# Interface review of a minibinder against an MmcQ/YjbR family protein

A methionine offers a flexible, nonpolar side chain among the glutamates and lysines of this largely helical site. The target is an MmcQ/YjbR family DNA-binding protein from Cytophagales, and the binder is a 68-residue minibinder. All structures and binding outcomes here are computed predictions, with nothing measured in an assay.

Target sequence: MSSLHDFKSLALSLDGAKEQIHHDKIAFTYRSKIFATLNEKESRSTLKFLPEEQGMLCKVHPTAIFPVPNKWGTYGWTHVLYQEIKPEILLELLKTAYLSVRPNYSFPEE

Starting binder sequence: SLEQLRRERRAQIQIIEAAGDAPALSPEEVDQFIADVKRYIAGFENKYIKTRILLRLKILKLSNEEAQ

Modelled complex:
């Protein structure tokens, strides 16, 4: 399962990803566009998915991956309880969110 | 072309919905589904659409492996 360190490391492993700290929250950005936020106190992240993908991604782990319960949820913002997700799955969720703010990006081959 | 983009977008939505409905599949059925989708999208022109599909397929594969 994924630690806080795993989350930060995976998010910052994405090309050009940067960390911005605001009080008790962290934002992860590409060129100032936020693709993920982290609430350390609550051990909860929030990832930006496309609205049309959100429902199917939530089905991967319905108790750990669920929409933000307000209008931001309808725009695709999705809570991810990263401590309940394996790092390899968490990385692919982060890549999915990252691609939303950098649509022309090509991930390196594994 | 706009028509090709619309076809690829519709296919993306259908594929994502099928992947979301697939968690009960055997590992062999998931592998076959992934292979079939990869063959189908090989001719897609829009790189963004292809990349999103491939990410979703990897999530399906990894989550299926975890469930075993």
């Amino acid at each position: 399962m994924s630690s806080l360190h795993d989350f930060k490391s995976l998010a910052l492993s994405l090309d050009g990803a940067k960390e911005q700290i605001h009080h008790d929250k962290i934002a992860f950005t590409y060129r100032s566009k936020i693709f993920a936020t982290l609430n350390e106190k609550e051990s909860r992240s929030t990832l930006k998915f496309l609205p049309e993908e959100q429902g199917m991604l939530c089905k991967v782990h319905p108790t750990a991956i669920f929409p933000v319960p307000n209008k931001w949820g309808t725009y695709g913002w999705t809570h991810v309880l990263y401590q309940e997700i394996k790092p390899e799955i968490l990385l692919e969720l982060l890549k999915t969110a990252y691609l939303s703010v950098r649509p022309n990006y090509s991930f390196p081959e594994e | 072309s706009l028509e090709q983009l619309r076809r690829e977008r519709r296919a993306q939505i259908q594929i994502i919905e099928a992947a979301g409905d697939a968690p009960a599949l055997s590992p062999e059925e998931v592998d076959q589904f992934i292979a079939d989708v990869k063959r189908y999208i090989a001719g897609f022109e829009n790189k963004y659409i292809k990349t999103r599909i491939l990410l979703r397929l990897k999530i399906l594969k990894l989550s299926n492996e975890e469930a075993q």

That methionine, target Met56, meets binder helix 1. Binder helix 3 runs along the target helix that includes Glu88 through Ser100. Every replacement below is in the binder, and each design is made from and compared with the running best.

## p.Ile16Thr and p.Glu66Ala

Binder Ile16, in helix 1, rests against target Glu53 and Met56, while Glu66, in binder helix 3, touches target Lys86. Predicted affinity is much higher, and this design becomes the running best.

Both new residues keep those contacts. Binder Ala19 now reaches target Met56, and binder Arg56 forms a salt bridge with target Glu53. The smaller threonine may let the helices settle differently, though neither replacement is tested alone.

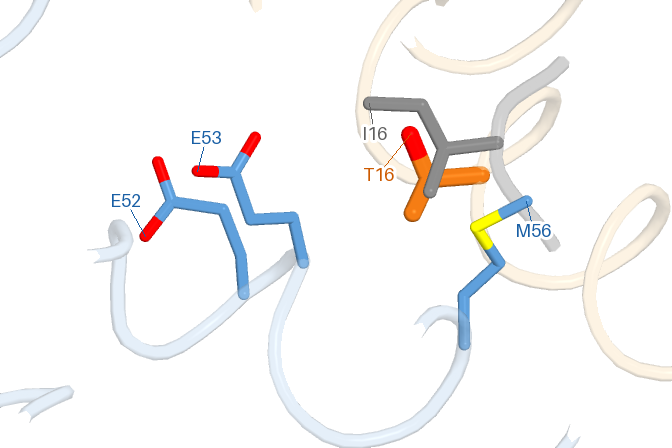
The p.Ile16Thr replacement, old side chain gray and new orange, with target Glu52, Glu53 and Met56 in blue. Only one of the repeated predictions is pictured each time, with dashes for its possible hydrogen bonds; only those that persist from model to model count as bonds in the text.

## p.Ala24Gln and p.Tyr48His

In the binder, Ala24 of helix 1 has no stable contact, and Tyr48 of helix 3 lies against target Leu99 and Pro103. The pair is predicted to be neutral and is not kept.

Gln24 also finds no partner. His48 shifts to target Asn104, and binder Thr51 leaves target Leu99 and Phe107, suggesting that this end of helix 3 tolerates some rearrangement.

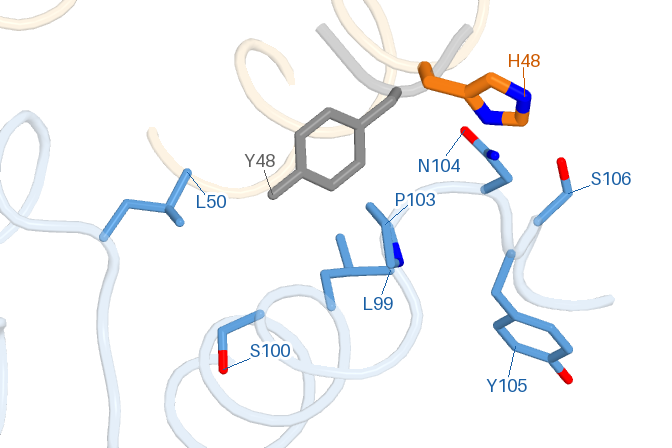
The p.Tyr48His replacement near target Leu99, Pro103 and Asn104.

## p.Tyr48His and p.Leu55Val

The same tyrosine changes along with binder Leu55, which touches target Lys95 and Thr96 from the middle of helix 3. Predicted affinity is much lower.

His48 hydrogen-bonds to target Tyr105 and Ser106, Val55 moves to target Glu92 and Phe107, and binder Arg52 loses its bond to the target Thr96 backbone. Since histidine is tolerated in the previous design, suspicion falls on valine, which is shorter than leucine and less suited to a helix.

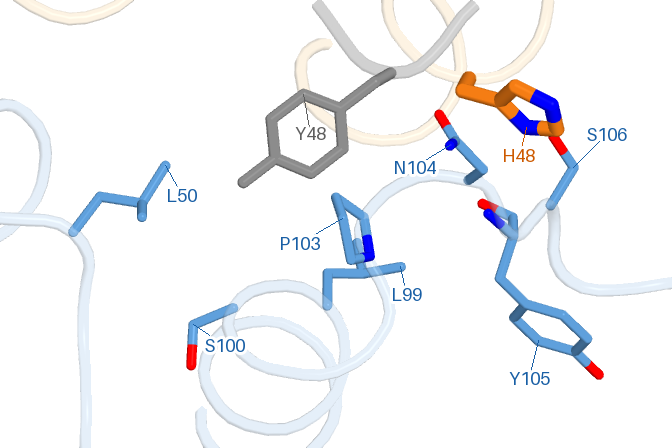
The p.Tyr48His replacement beside target Asn104, Tyr105 and Ser106.

## p.Arg52Leu and p.Leu60Ile

Binder Arg52, in helix 3, touches target Leu50 and Leu99, pairs with Glu53, and hydrogen-bonds to Ser100 and the Thr96 backbone. Binder Leu60 only grazes target Met56. The replacements are predicted to impair binding severely.

Leu52 touches target Glu53 and Leu99 without polar bonds, and Ile60 has no lasting contact. Loss of the arginine's network is the likeliest cause.

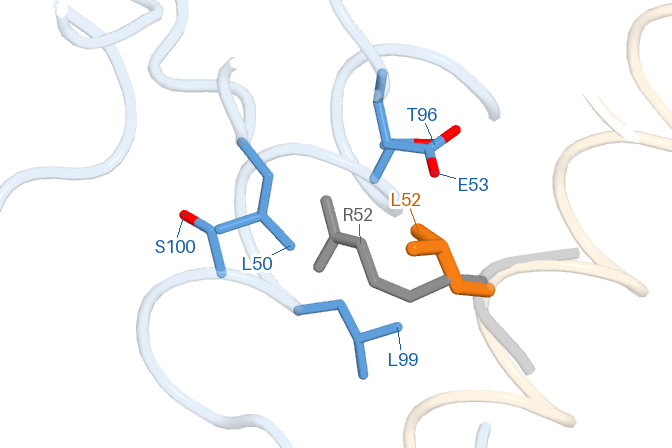
The p.Arg52Leu replacement among target Leu50, Glu53, Thr96, Leu99 and Ser100.

## p.Tyr48Gln and p.Arg52Pro

This design replaces that same binder arginine and the tyrosine lying on target Leu99 and Pro103. The change is computed to be unfavorable.

Gln48 meets target Asn104, Pro52 retains only target Leu99, and helix 1 contacts shift. Proline cannot supply the arginine's bonds and may strain the helix. The contacts do not explain why the penalty is milder than in the leucine design.

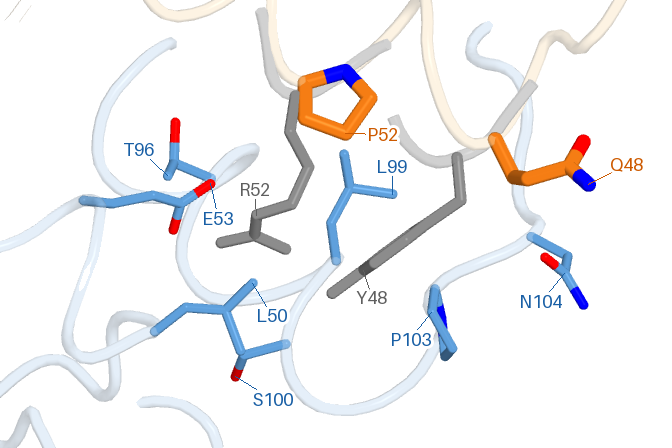
The p.Arg52Pro and p.Tyr48Gln replacements with target Glu53, Leu99, Pro103 and Asn104.

## p.Lys47Pro and p.Lys58Ala

On binder helix 3, Lys47 hydrogen-bonds to target Ser106. Binder Lys58 forms salt bridges with target Glu92 and Glu110, close to the like-charged Lys95. This design is far less likely to bind, by the model.

The binder cannot be placed reliably, so its contacts are unknown. Lost charge pairing or a proline in the helix could be responsible.

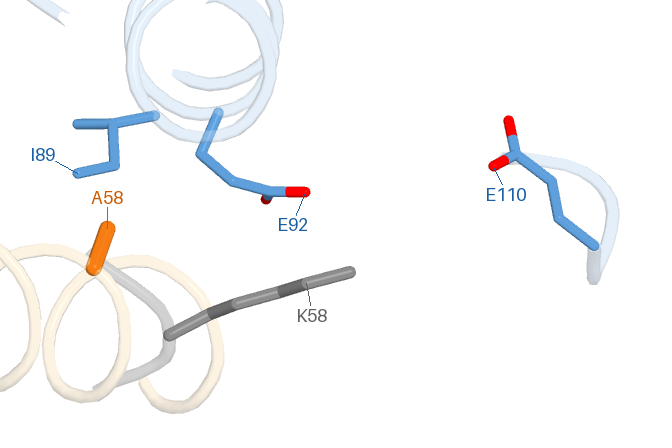
The p.Lys58Ala replacement with target Ile89, Glu92 and Glu110.

## p.Pro23Leu and p.Leu60Met

Binder Pro23, in helix 1, touches target Val60, and binder Leu60 brushes target Met56. Predicted affinity is about the same, so the running best stands.

Leu23 keeps the valine contact, Met60 rests against target Met56, and binder Ser63 gains a hydrogen bond to target His61. Added contacts evidently do not guarantee a better prediction.

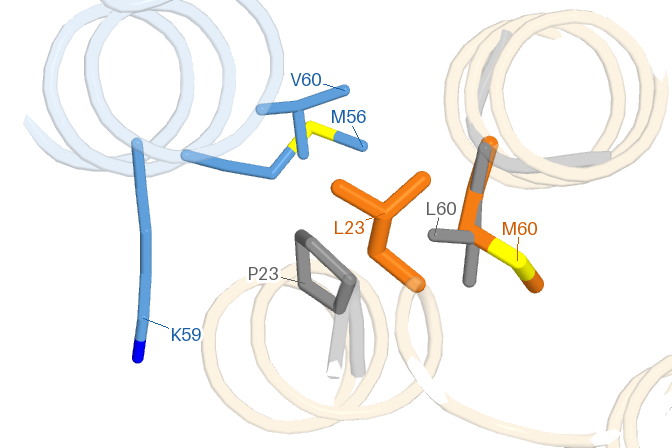
The p.Pro23Leu and p.Leu60Met replacements near target Met56, Lys59 and Val60.

## p.Gly20Leu and p.Lys58Asn

Binder Gly20, in helix 1, lies just within reach of target Met56 and Lys59, while binder Lys58 pairs with target Glu92 and Glu110. The combination is predicted to be strongly deleterious.

No dependable arrangement of the complex emerges. Asparagine lacks lysine's reach and charge, and leucine may crowd a spot where glycine fits.

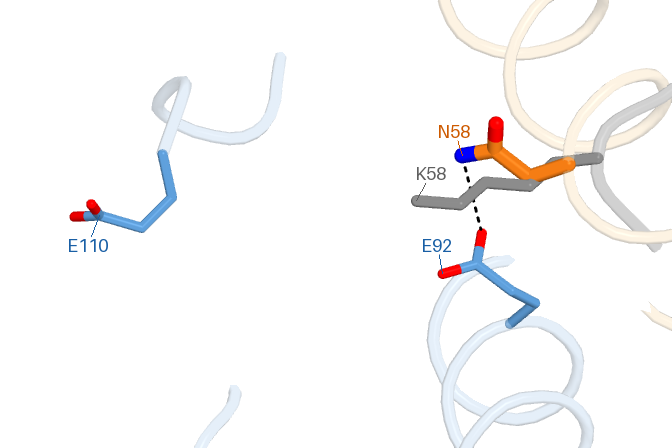
The p.Lys58Asn replacement with target Glu92 and Glu110.

## p.Tyr48His and p.Lys58Ala

Here the binder residues are the tyrosine on target Leu99 and Pro103 and the lysine paired with target Glu92 and Glu110. Predicted affinity is far lower.

The binder's position is again uncertain. Because His48 is tolerated alongside Gln24, losing the lysine is the more plausible cause.

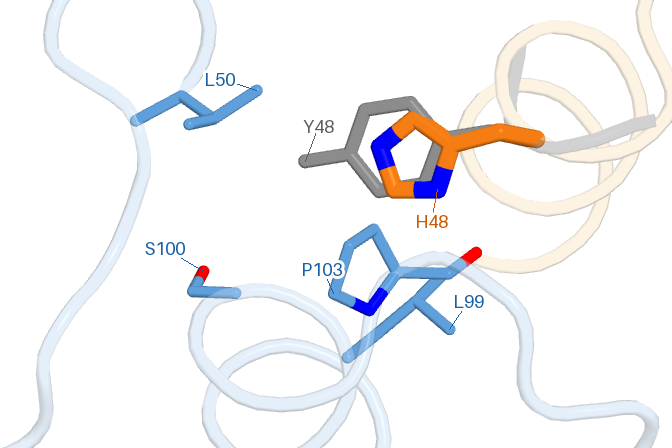
The p.Tyr48His replacement, laid onto the earlier design's pose, with target Leu99, Ser100 and Pro103.

## p.Arg56Asp and p.Lys58Met

Binder Arg56, in helix 3, touches target Met56 and pairs with Glu53, much as binder Lys58 pairs with its glutamates. Replacing both is computed to be highly unfavorable.

The model finds no convincing placement. Aspartate may repel target Glu53, while methionine approximates lysine's length but cannot form salt bridges.

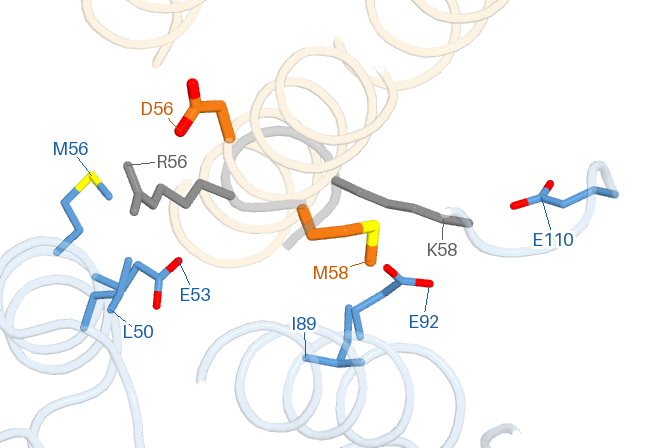
The p.Lys58Met and p.Arg56Asp replacements with target Glu53, Met56, Glu92 and Glu110.

## p.Tyr48Glu and p.Asn64His

Binder Tyr48 contacts target Leu99 and Pro103, whereas Asn64, late in binder helix 3, has no regular partner. By the model, this design is about equally likely to bind, and it is set aside.

Glu48 keeps target Pro103, and His64 stays free. An aromatic ring appears dispensable at position 48.

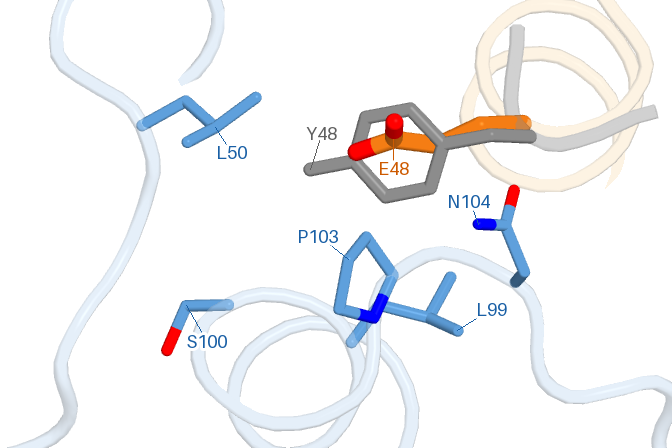
The p.Tyr48Glu replacement near target Leu99, Pro103 and Asn104.

## p.Ile59Met and p.Leu62Phe

On binder helix 3, Ile59 sits against target Leu57, Glu92 and Leu93, and Leu62 against target Glu88 and Ile89. The pair is predicted to impair binding greatly.

The modelled complex is too uncertain to yield contacts. Both new residues remain hydrophobic, so size or shape is the probable difficulty, at either position or both.

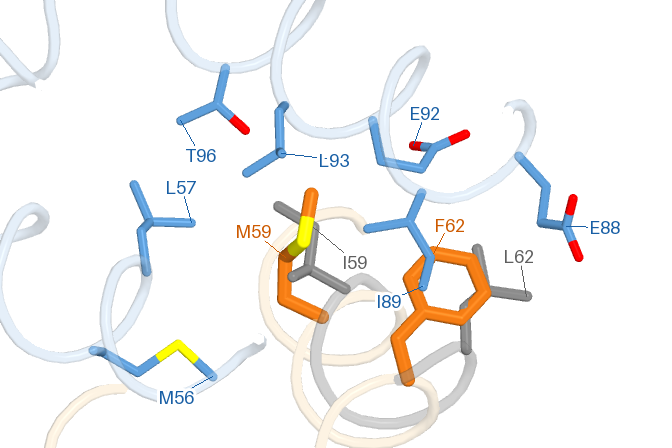
The p.Ile59Met and p.Leu62Phe replacements with target Leu57, Glu88, Ile89, Glu92 and Leu93.

## p.Thr16Ile and p.Tyr48Gly

Binder Thr16, on target Glu53 and Met56, reverts to isoleucine, and the tyrosine on target Leu99 and Pro103 becomes glycine. The result is a much lower predicted affinity.

Ile16 keeps the same partners, but binder Ala19 leaves target Met56, reversing its earlier gain. Gly48 only skims target Pro103 and Asn104. The reversion may matter, and glycine may also loosen helix 3.

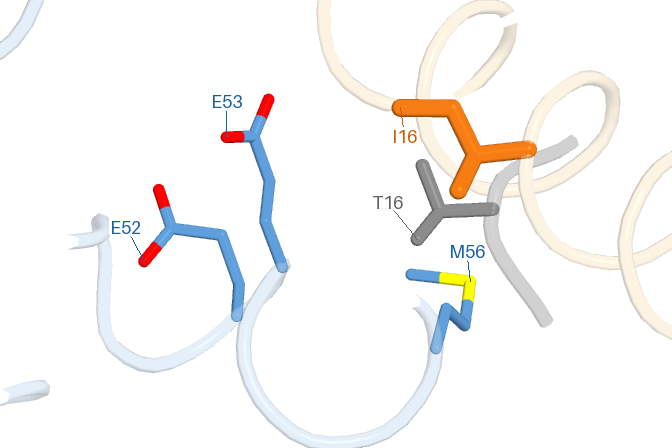
The p.Thr16Ile replacement with target Glu52, Glu53 and Met56.

## p.Tyr48Trp and p.Leu55Tyr

Larger residues replace binder Tyr48, on target Leu99 and Pro103, and binder Leu55, on target Lys95 and Thr96. The model makes this design much less likely to bind.

Its placement is unreliable. Either ring could be too bulky, and together with the valine design this hints that position 55 prefers leucine's shape.

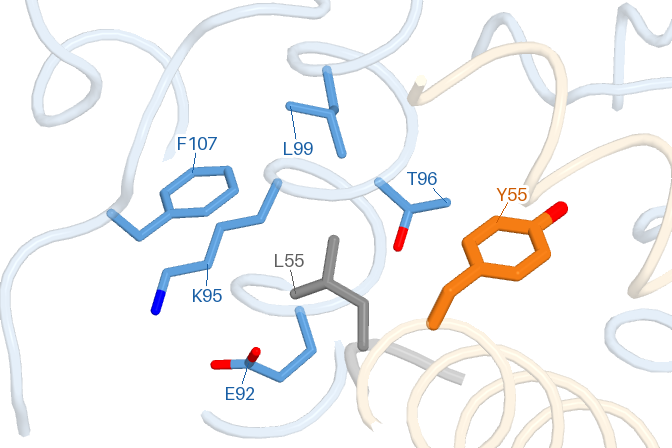
The p.Leu55Tyr replacement, laid onto the earlier design's pose, with target Lys95, Thr96 and Phe107.

## p.Pro23Phe and p.Arg56Ala

Binder Pro23 touches target Val60, and binder Arg56 contacts target Met56 and pairs with Glu53. These replacements are predicted to improve binding, and both join the running best.

Phe23 stays on target Val60, while Ala56 hardly reaches target Met56. Target Glu52 gains a salt bridge with binder Arg9 and contacts with binder Ile13 and Thr16. Helix 1 may be better seated, although similar contacts at 13 and 16 bring no predicted gain in the Leu23 design. Neither replacement can take sole credit, but the Arg56 salt bridge appears expendable.

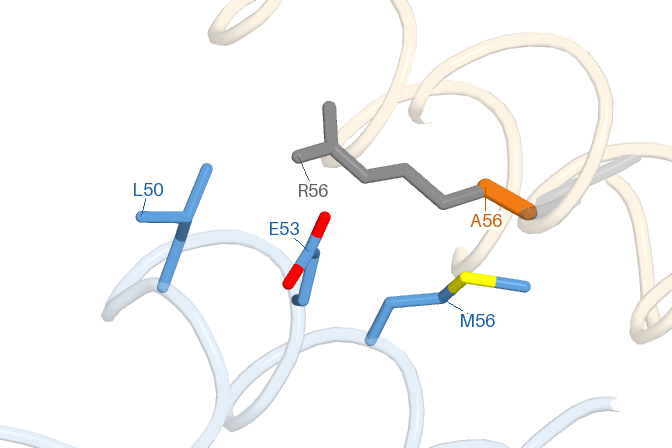
The p.Arg56Ala replacement with target Leu50, Glu53 and Met56.

## p.Ile13Tyr and p.Thr16Asn

On binder helix 1, Ile13 touches target Glu52, and Thr16 touches target Glu52, Glu53 and Met56. The change is predicted to be neutral and is not carried forward.

Both new residues keep their glutamate contacts, but neither Asn16 nor binder Ala19 holds target Met56. This stretch seems tolerant of polar side chains.

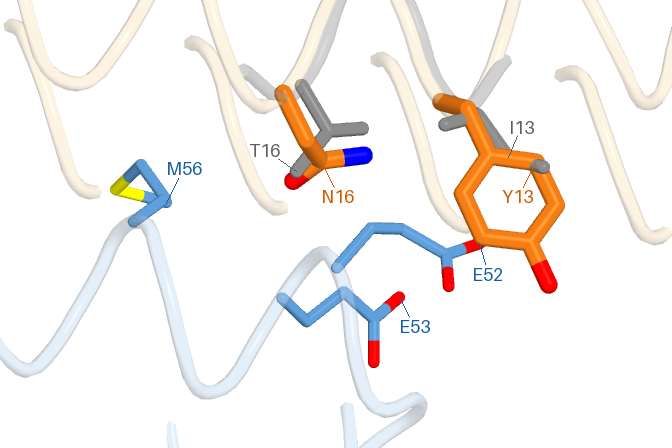
The p.Thr16Asn and p.Ile13Tyr replacements with target Glu52, Glu53 and Met56.

## p.Arg52His and p.Ile59Arg

Binder Arg52 bonds to target Glu53, Thr96 and Ser100, and binder Ile59 now touches target Met56, Leu57, Glu92 and Leu93. This pair is computed to be very unfavorable.

The binder has no trustworthy position. Histidine is probably too short for the arginine's network, and Arg59 would bring charge into a largely nonpolar patch.

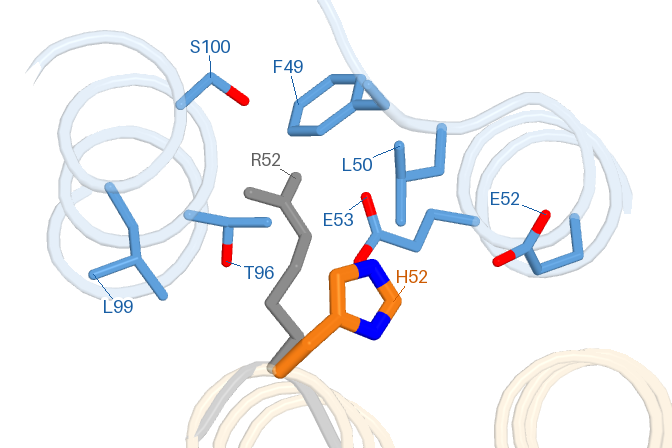
The p.Arg52His replacement, laid onto the earlier design's pose, with target Glu53, Thr96 and Ser100.

## The overall best design

The best design carries p.Ile16Thr, p.Pro23Phe, p.Arg56Ala and p.Glu66Ala. Its predicted affinity is much higher than the starting binder's, and its interface is modelled with confidence.

Final binder sequence: SLEQLRRERRAQIQITEAAGDAFALSPEEVDQFIADVKRYIAGFENKYIKTRILLALKILKLSNEAAQ

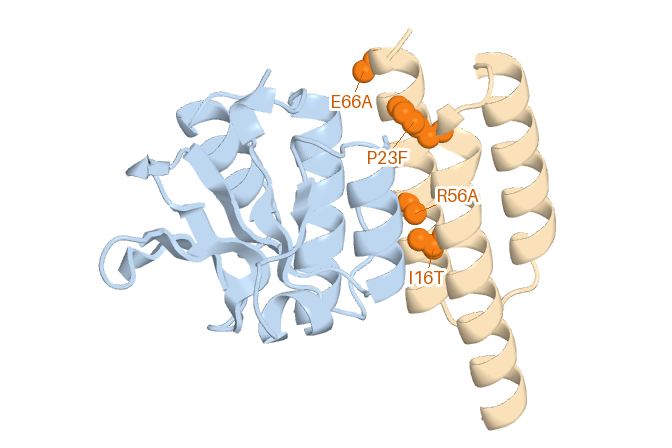
The whole final complex, target pale blue and binder pale orange, with side chains that differ from the start as orange spheres.

## What the predictions favor

The predictions favor preserving the central face of binder helix 3. That means arginine at 52 to reach target Glu53, Thr96 and Ser100, and lysine at 58 to pair with target Glu92. Aliphatic binder residues Leu55, Ile59 and Leu62 complete the face. Every design altering one of these positions has lower predicted affinity, although each carries two replacements, so individual roles remain inferences.

Around target Glu52, Met56 and Val60, the favored binder combines a small polar threonine at 16, phenylalanine at 23 and alanine at 56. Alanine at binder position 66 sits by target Lys86. Binder positions 13, 24, 60 and 64 accept some variation, and 48 can take histidine or glutamate, all without predicted gain.

The predictions argue against removing the charge at binder positions 52 or 58, shortening Leu55, or adding bulk or charge to the aliphatic face. New prolines or glycines in helix 3 also appear only in designs with lower predicted affinity.